Scientist: The target is a putative endoribonuclease L-PSP from Bacillus, with this sequence: MESIFEAGNLKSNGHYALAVIHQNTVYVSGQFAIDPITQEKKFGTIEEETLQVLSNIEYILKKAGSHKGKILKITLYLHDINLLDRVDNVCQGFFHDYRPARSVVSTTELHYGFQVEIEAIASL

The starting design is a minibinder of 63 residues: GLTRAEVRRILRRYKRRLRRIDRKDRAAVEAGDPRAAVYQAQMKALPRRARRLAARYGLEPFQ

Predicted structure:
């Protein structure tokens, strides 16, 4: 079992790993719209935040030796469920013809006041 | 009341303030400065206020 605590300048800032690798599977912790190089919190439209989140997941997967085409499941955490269609459009542009398993959870408040958080499980 | 243009200007000020607070938080965390907790609390409160204001006027909070 291997834990990833950094990817670029993304670092765990609490009691968690960015990802855990076990038995050919990568478990990626929930990501927010934080620039992986500058660490800037990229508050924006839901489209901008979602794309940054998905890009961070892909960045962490590449460090783990995987890629976005190996994502088995994503879980979307939305502060407002009415944003789902707009998030889905971004996912369509990111994944193209590939459709990972998906759960959507409506929440009241996300960390730092972001609009979306996404976690992922991928194969190697 | 406020016009949509006036609300957009207010929302842009929220975004600029959030960027400044984020920079201060990151610098404080790196330095081990306990003021990081204050900045983090501010970042939690300000997006909530911006989103509530934007929703009232049918606007995006962070364009």
């Amino acid at each position: 079992m291997e834990s990833i605590f950094e990817a670029g300048n993304l670092k765990s800032n609490g009691h968690y790993a960015l990802a855990v690798i076990h038995q050919n599977t990568v478990y990626v912790s929930g990501q927010f719209a934080i620039d992986p190089i500058t660490q800037e919190k990229k508050f924006g439209t839901i489209e901008e935040e979602t794309l940054q989140v998905l890009s961070n997941i892909e960045y962490i997967l590449k460090k783990a030796g995987s890629h976005k085409g190996k994502i088995l499941k994503i879980t979307l955490y939305l502060h407002d469920i009415n944003l789902l269609d707009r998030v889905d459009n971004v996912c369509q542009g990111f994944f193209h013809d590939y459709r990972p398993a998906r759960s959507v959870v409506s929440t009241t408040e996300l960390h730092y006041g972001f609009q979306v958080e996404i976690e992922a499980i991928a194969s190697l | 009341g406020l016009t949509r243009a006036e609300v957009r200007r207010i929302l842009r000020r929220y975004k600029r303030r959030l960027r400044r607070i984020d920079r201060k938080d990151r610098a404080a965390v790196e330095a081990g400065d306990p003021r990081a907790a204050v900045y983090q609390a501010q970042m939690k409160a300000l997006p909530r206020r911006a989103r509530r204001l934007a929703a009232r006027y049918g606007l995006e909070p962070f364009q």

Where do they meet?

Colleague: Mostly along the target's loops, including T38 to T45 and E109 to Q115. The binder's first helix lies against target K41 and F43, its second faces E109, Y112 and G113, and its tail loop reaches F43, G44, T45 and R86. All the structures and binding changes here are computed predictions, with nothing measured in a lab.

Scientist: What does K44R do, in the binder's second helix?

Colleague: K44 rests against target E109. Predicted affinity hardly moves, so the starting design remains our reference, the best design so far on which each mutant is built. The arginine lies on target Y112 instead, while binder P47 loses contact with target G113. The gains and losses may cancel.

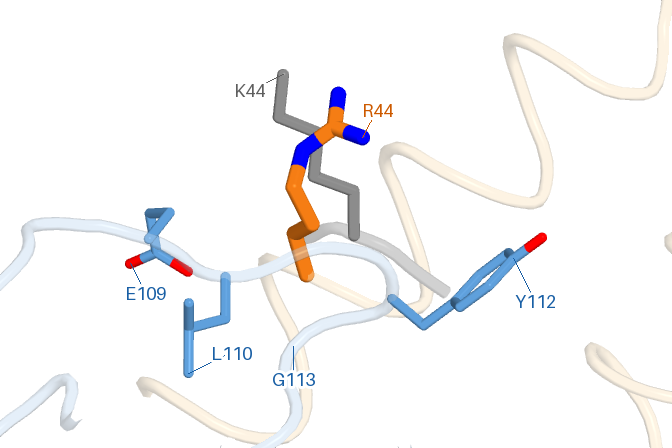
Binder K44R near target E109, L110, Y112 and G113, with the old side chain gray, the new one orange and target residues blue. These views use one predicted model apiece and draw its polar contacts as dashes; the text counts only contacts that most of the models share.

Scientist: And K44R together with F62W?

Colleague: In the tail, F62 covers target F43 and G44 and makes a backbone hydrogen bond with T45. The pair is computed to be neutral and is not kept. R44 only grazes target E109, and W62 retains the packing without the hydrogen bond. Another aromatic ring seems an adequate substitute.

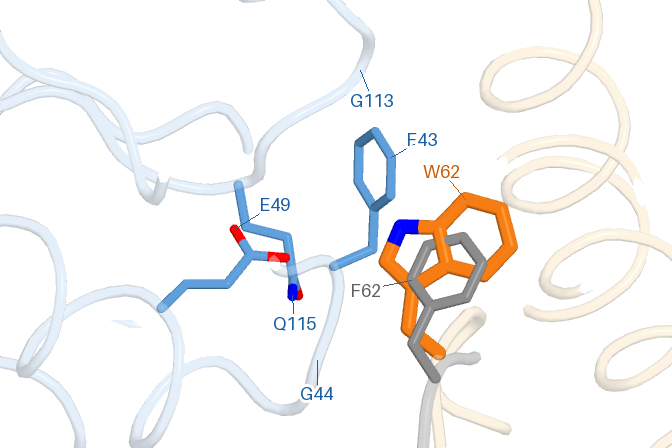
Binder F62W beside target F43, G44 and E49.

Scientist: What about F62N alone?

Colleague: That replaces the ring on target F43 and G44 with a small amide. Predicted affinity falls, and F62 stays. Asparagine still touches both and hydrogen bonds to target E49, but the T45 bond goes. Tryptophan lost that bond at no apparent cost, so the missing aromatic surface is the likelier cause.

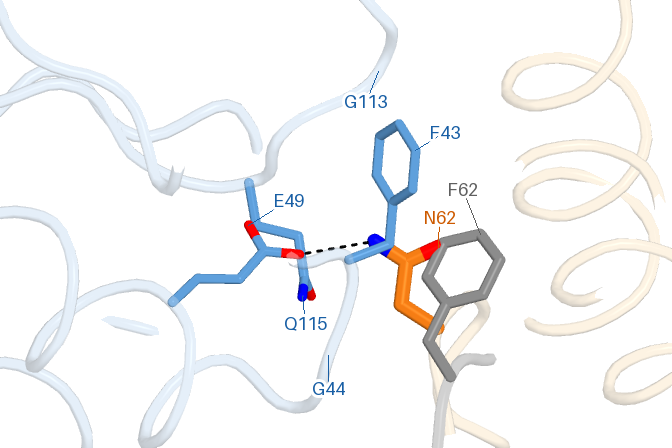
Binder F62N beside target F43, G44 and E49.

Scientist: How does K44A with P61A fare?

Colleague: K44 leans on target E109, while P61 in the tail has no lasting partner. Predicted affinity rises, and this mutant becomes the reference. Binder A44 and Q40 settle against target Y112, and A61 brushes G44 and T45. Binder R51 gains a salt bridge to target E49, and binder E60 meets target T45. A shorter side chain or a freer tail may improve the fit, but neither mutation is isolated.

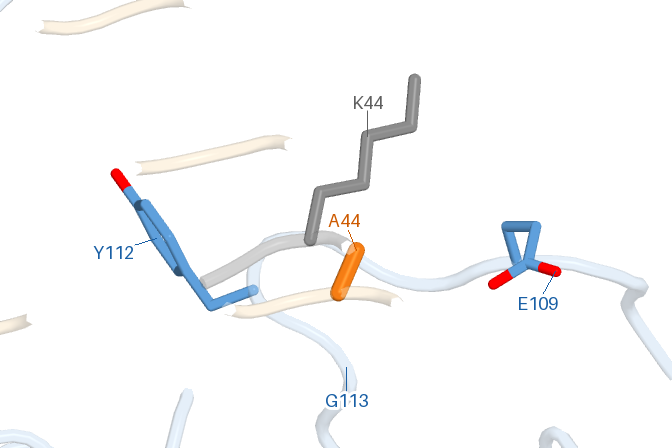
Binder K44A near target E109, Y112 and G113.

Scientist: What happens with V29Q and A44V?

Colleague: V29, in the first helix, has no regular contact, and A44 sits on target Y112. The calculation shows no real preference, so the reference stands. Q29 skims target N13 and Y112, and V44 touches both E109 and Y112. There seems to be room for a branched side chain, without evident benefit.

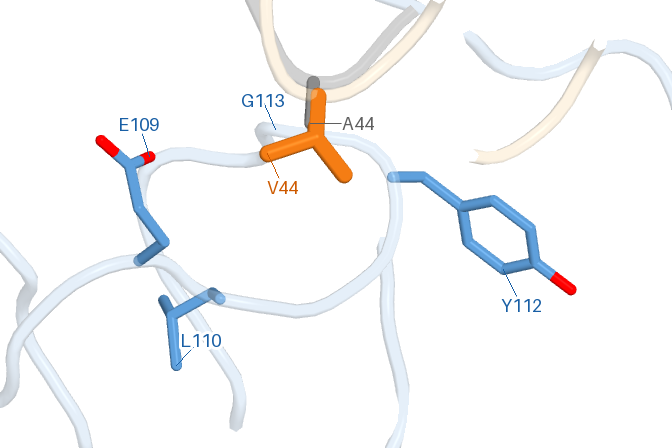
Binder A44V near target E109, L110 and Y112.

Scientist: And D22P with R48M?

Colleague: D22, in the first helix, lies against target K41, pairing with its charge and hydrogen bonding to its backbone. R48, in the second, forms a salt bridge with target E109. The mutant is computed to be strongly unfavorable and is dropped. P22 lets go of the target, M48 touches E109 without a charge, and the binder shifts, losing other contacts with target K41, Q39 and Y112. Both lost charges could matter, and proline may also distort the helix.

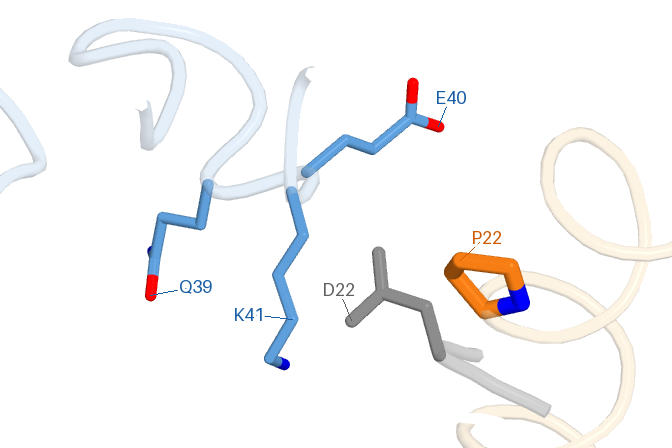
Binder D22P near target Q39, E40 and K41.

Scientist: Suppose the mutations are R48K and R51L?

Colleague: R48 pairs with target E109. A turn along, R51 bridges to target E49, bonds to the G113 backbone and rests on Q115. Predicted affinity falls sharply, so both arginines stay. K48 preserves its salt bridge, whereas L51 merely lies against target H79 and Q115. That suggests the loss of R51's polar contacts, although the lysine could contribute.

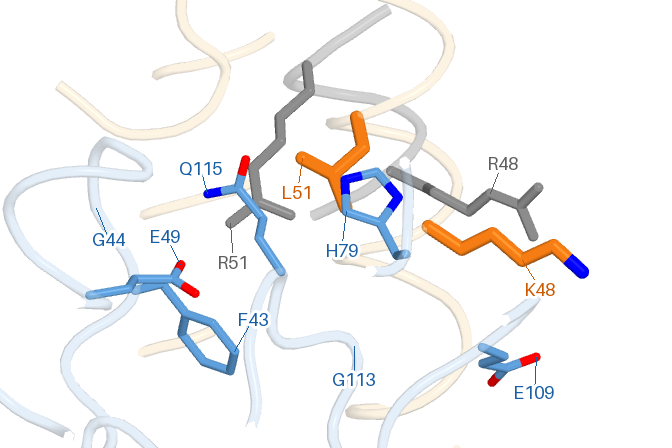
Binder R51L and R48K with target E49, H79, E109, G113 and Q115.

Scientist: What of L18Y with E60L?

Colleague: L18, in the first helix, meets target F43, and E60 touches target T45 and pairs with R86. The calculation strongly disfavors the mutant, and it is set aside. Y18 contacts target K41 and F43 and bonds to the Y112 backbone, but L60 scarcely reaches R86. The lost salt bridge may outweigh those gains, or tyrosine may fit poorly.

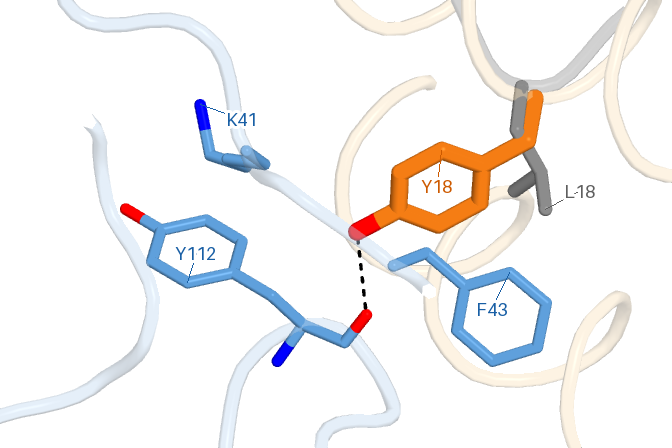
Binder L18Y among target K41, F43 and Y112.

Scientist: How about D25E and Q63E?

Colleague: D25, in the first helix, forms a salt bridge with target K41, and the terminal Q63 grazes target T45. The pair is computed to be favorable, and both mutations enter the reference. The glutamates make the same contacts, which leaves the gain unexplained. Longer reach toward K41 and extra negative charge are both possibilities.

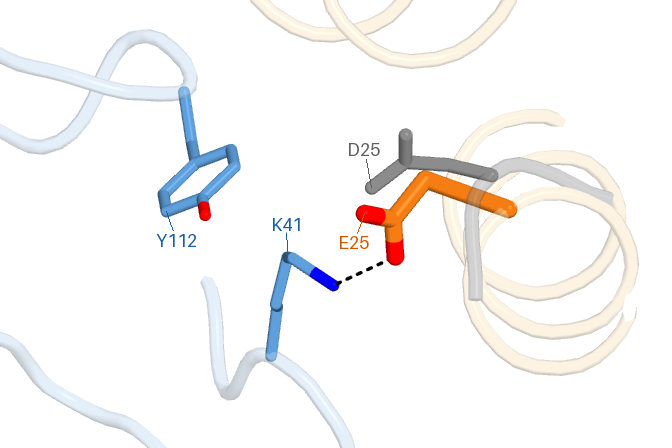
Binder D25E near target K41 and Y112.

Scientist: And R26I with A61L?

Colleague: R26, in the first helix, bonds to the backbone of target T38 and lies along Q39, while A61 now has no consistent contact. Predicted affinity falls steeply, and neither is kept. I26 still touches Q39, but its side chain cannot donate a hydrogen bond. L61 finds no partner, and its neighbor E60 loses target T45, so the cost could arise at either site.

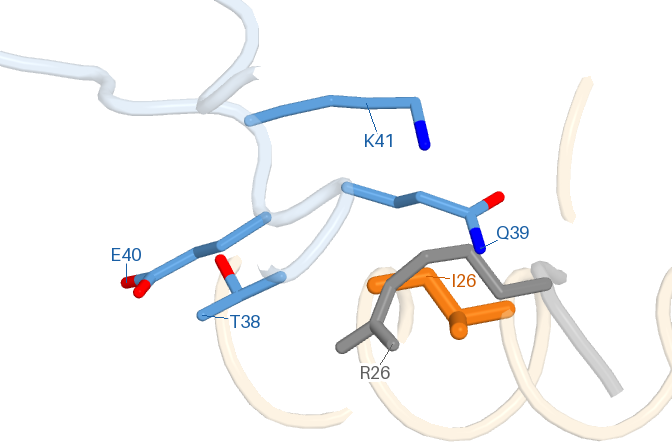
Binder R26I along target T38, Q39, E40 and K41.

Scientist: What do D22F and F62D do together?

Colleague: They exchange the acid holding target K41 and the ring covering target F43 and G44. The calculation heavily disfavors the swap, so the reference holds. The binder cannot be placed reliably, and no new contacts can be read. Presumably each site receives unsuitable chemistry: a ring cannot form a salt bridge, and a carboxylate suits a nonpolar surface poorly.

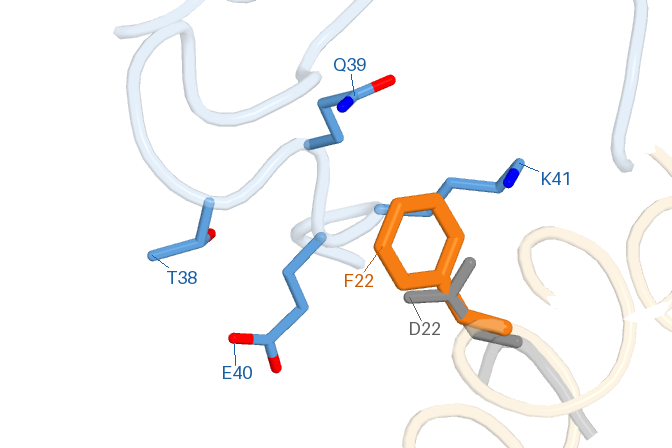
Binder D22F, overlaid on the reference pose, near target T38, Q39, E40 and K41.

Scientist: What about two tyrosines, L18Y and M43Y?

Colleague: L18 rests on target F43, and binder M43, in the second helix, on target K41 and Y112. This is computed to be very unfavorable and is discarded. Y43 keeps methionine's partners, while Y18 bonds to the target Y112 backbone but leaves F43. Crowding is plausible. Both mutants containing L18Y fare badly, though it never appears alone.

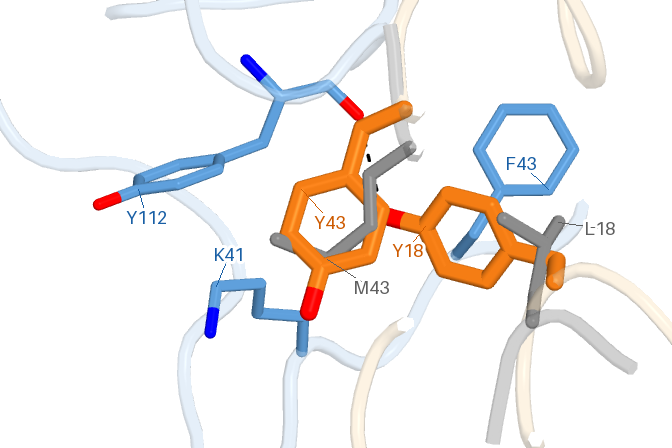
Binder M43Y and L18Y among target K41, F43 and Y112.

Scientist: And M43G by itself?

Colleague: That removes the side chain lying on target K41 and Y112. Predicted affinity is about level, and the reference keeps M43. Glycine makes only slight contact with Y112, but binder A44 now rests against that ring, perhaps compensating. Methionine's contacts look dispensable here.

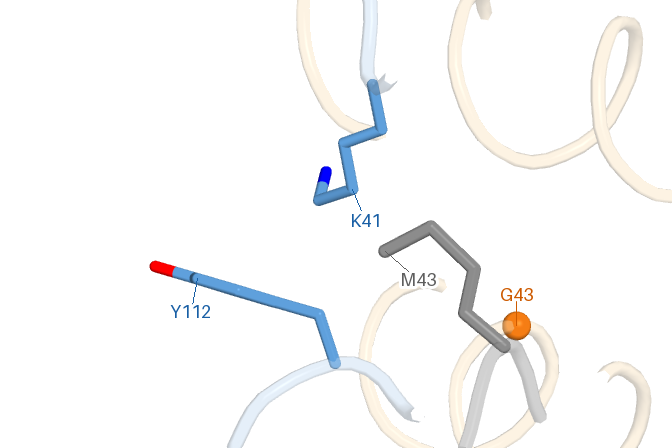
Binder M43G near target K41 and Y112.

Scientist: How does R48S with R51A compare?

Colleague: These arginines supply the salt bridges to target E109 and E49, and R51 also engages G113 and Q115. Predicted affinity falls, so the mutant is left behind. S48 hardly reaches E109 and A51 has no stable partner. Binder F62 regains its backbone bond to target T45, apparently too little to replace the charge pairs.

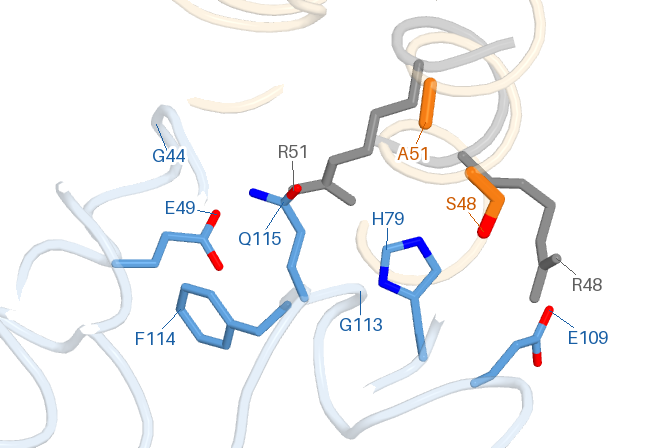
Binder R51A and R48S with target E49, E109, G113 and Q115.

Scientist: What does P47N do?

Colleague: P47, in the second helix, sits against target F43 and G113. The mutation is favored by the calculation and joins the reference. Asparagine keeps both contacts and adds a hydrogen bond to the target Y112 backbone. Binder M43 also meets target F43, A44 meets Y112, and F62 bonds to T45. The new polar contact probably helps, and removing proline may relax the helix.

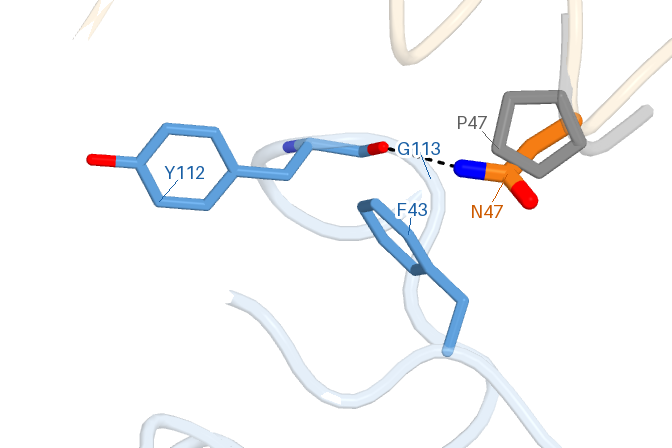
Binder P47N among target F43, Y112 and G113.

Scientist: And E25A with N47W?

Colleague: E25 pairs with target K41, and N47 makes that bond to the Y112 backbone. Predicted affinity falls a long way, and the reference is unchanged. A25 loses the salt bridge. W47 spreads over target F43, G113 and Q115 without the hydrogen bond, and binder M43 comes off target Y112. Added bulk seems a poor trade for these polar contacts.

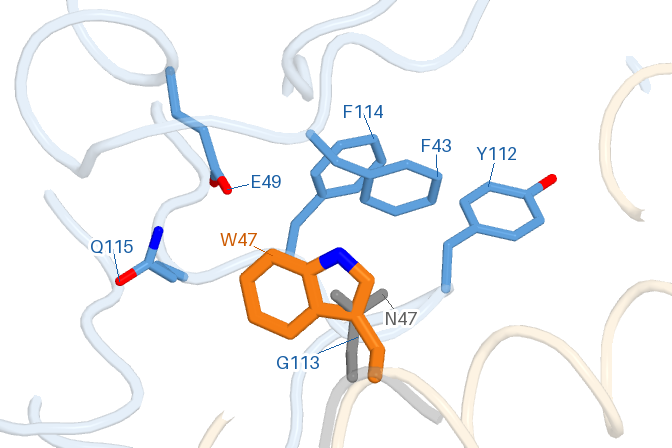
Binder N47W with target F43, Y112, G113 and Q115.

Scientist: What happens with D22Y and F62Y?

Colleague: D22 holds target K41 by side chain and backbone, while F62 lies on target G44 and bonds to T45. The pair is strongly disfavored by the calculation and is not adopted. Y22 only leans on target E40 and K41, and Y62 covers F43 and G44 without the T45 bond. Since the tail tolerated tryptophan, losing D22 is the likelier problem.

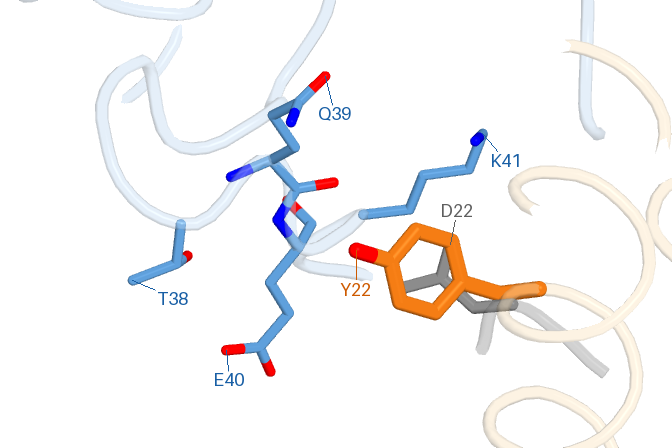
Binder D22Y along target T38, Q39, E40 and K41.

Scientist: And L18V with R26H?

Colleague: L18 touches target F43. R26 now lies along target Q39 and E40, close to the like charge of K41. The mutant is computed to be unfavorable, so neither change is kept. V18 still meets F43, and H26 retains only Q39. The shorter side chains may fit less snugly, outweighing any relief from repulsion.

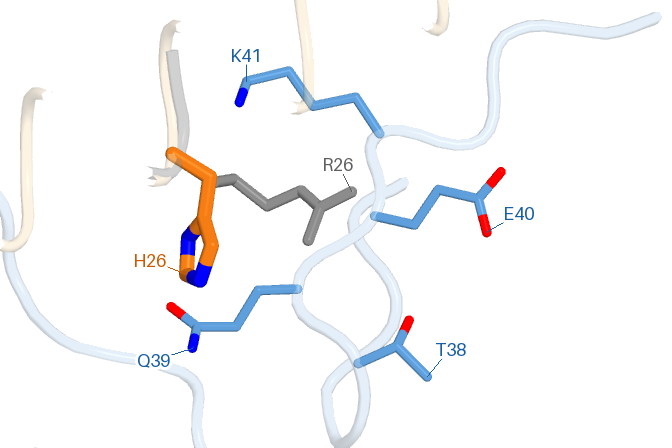
Binder R26H along target T38, Q39, E40 and K41.

Scientist: Which design comes out best overall?

Colleague: The one carrying D25E, K44A, P47N, P61A and Q63E. Its predicted affinity is far above the starting design's, and its interface is modelled with confidence. Its sequence is: GLTRAEVRRILRRYKRRLRRIDRKERAAVEAGDPRAAVYQAQMAALNRRARRLAARYGLEAFE

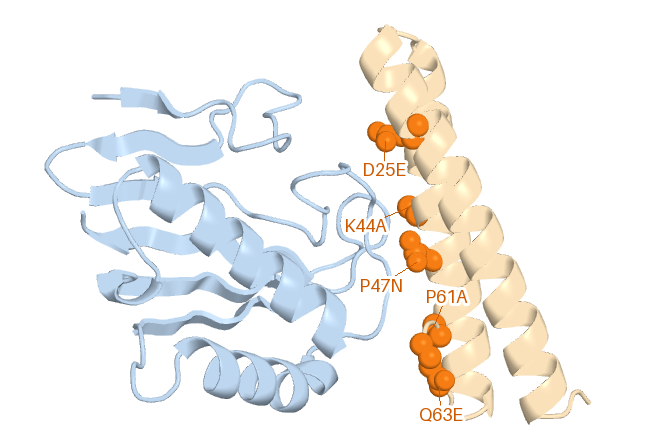
The whole final complex, with the target pale blue, the binder pale orange and side chains that differ from the start as orange spheres.

Scientist: So what does this target want from a binder?

Colleague: The predictions favor complementary charges around a closely fitted center. Acids at binder positions 22 and 25 engage target K41, and another at 60 pairs with R86. Arginines at binder 48 and 51 meet target E109 and E49, while one at 26 follows Q39 and E40. Most of that evidence comes from double mutants, so individual contributions are uncertain.

Single mutations support asparagine at binder 47, bonding to the target Y112 backbone, and an aromatic ring at 62, beside target F43 and G44. Leucine suits binder 18, alanine is enough at 44, and 43 tolerates losing its side chain. The calculations argue against trading the charge pairs for uncharged contacts, putting a small polar residue at 62, or crowding large rings into 18, 43 and 47.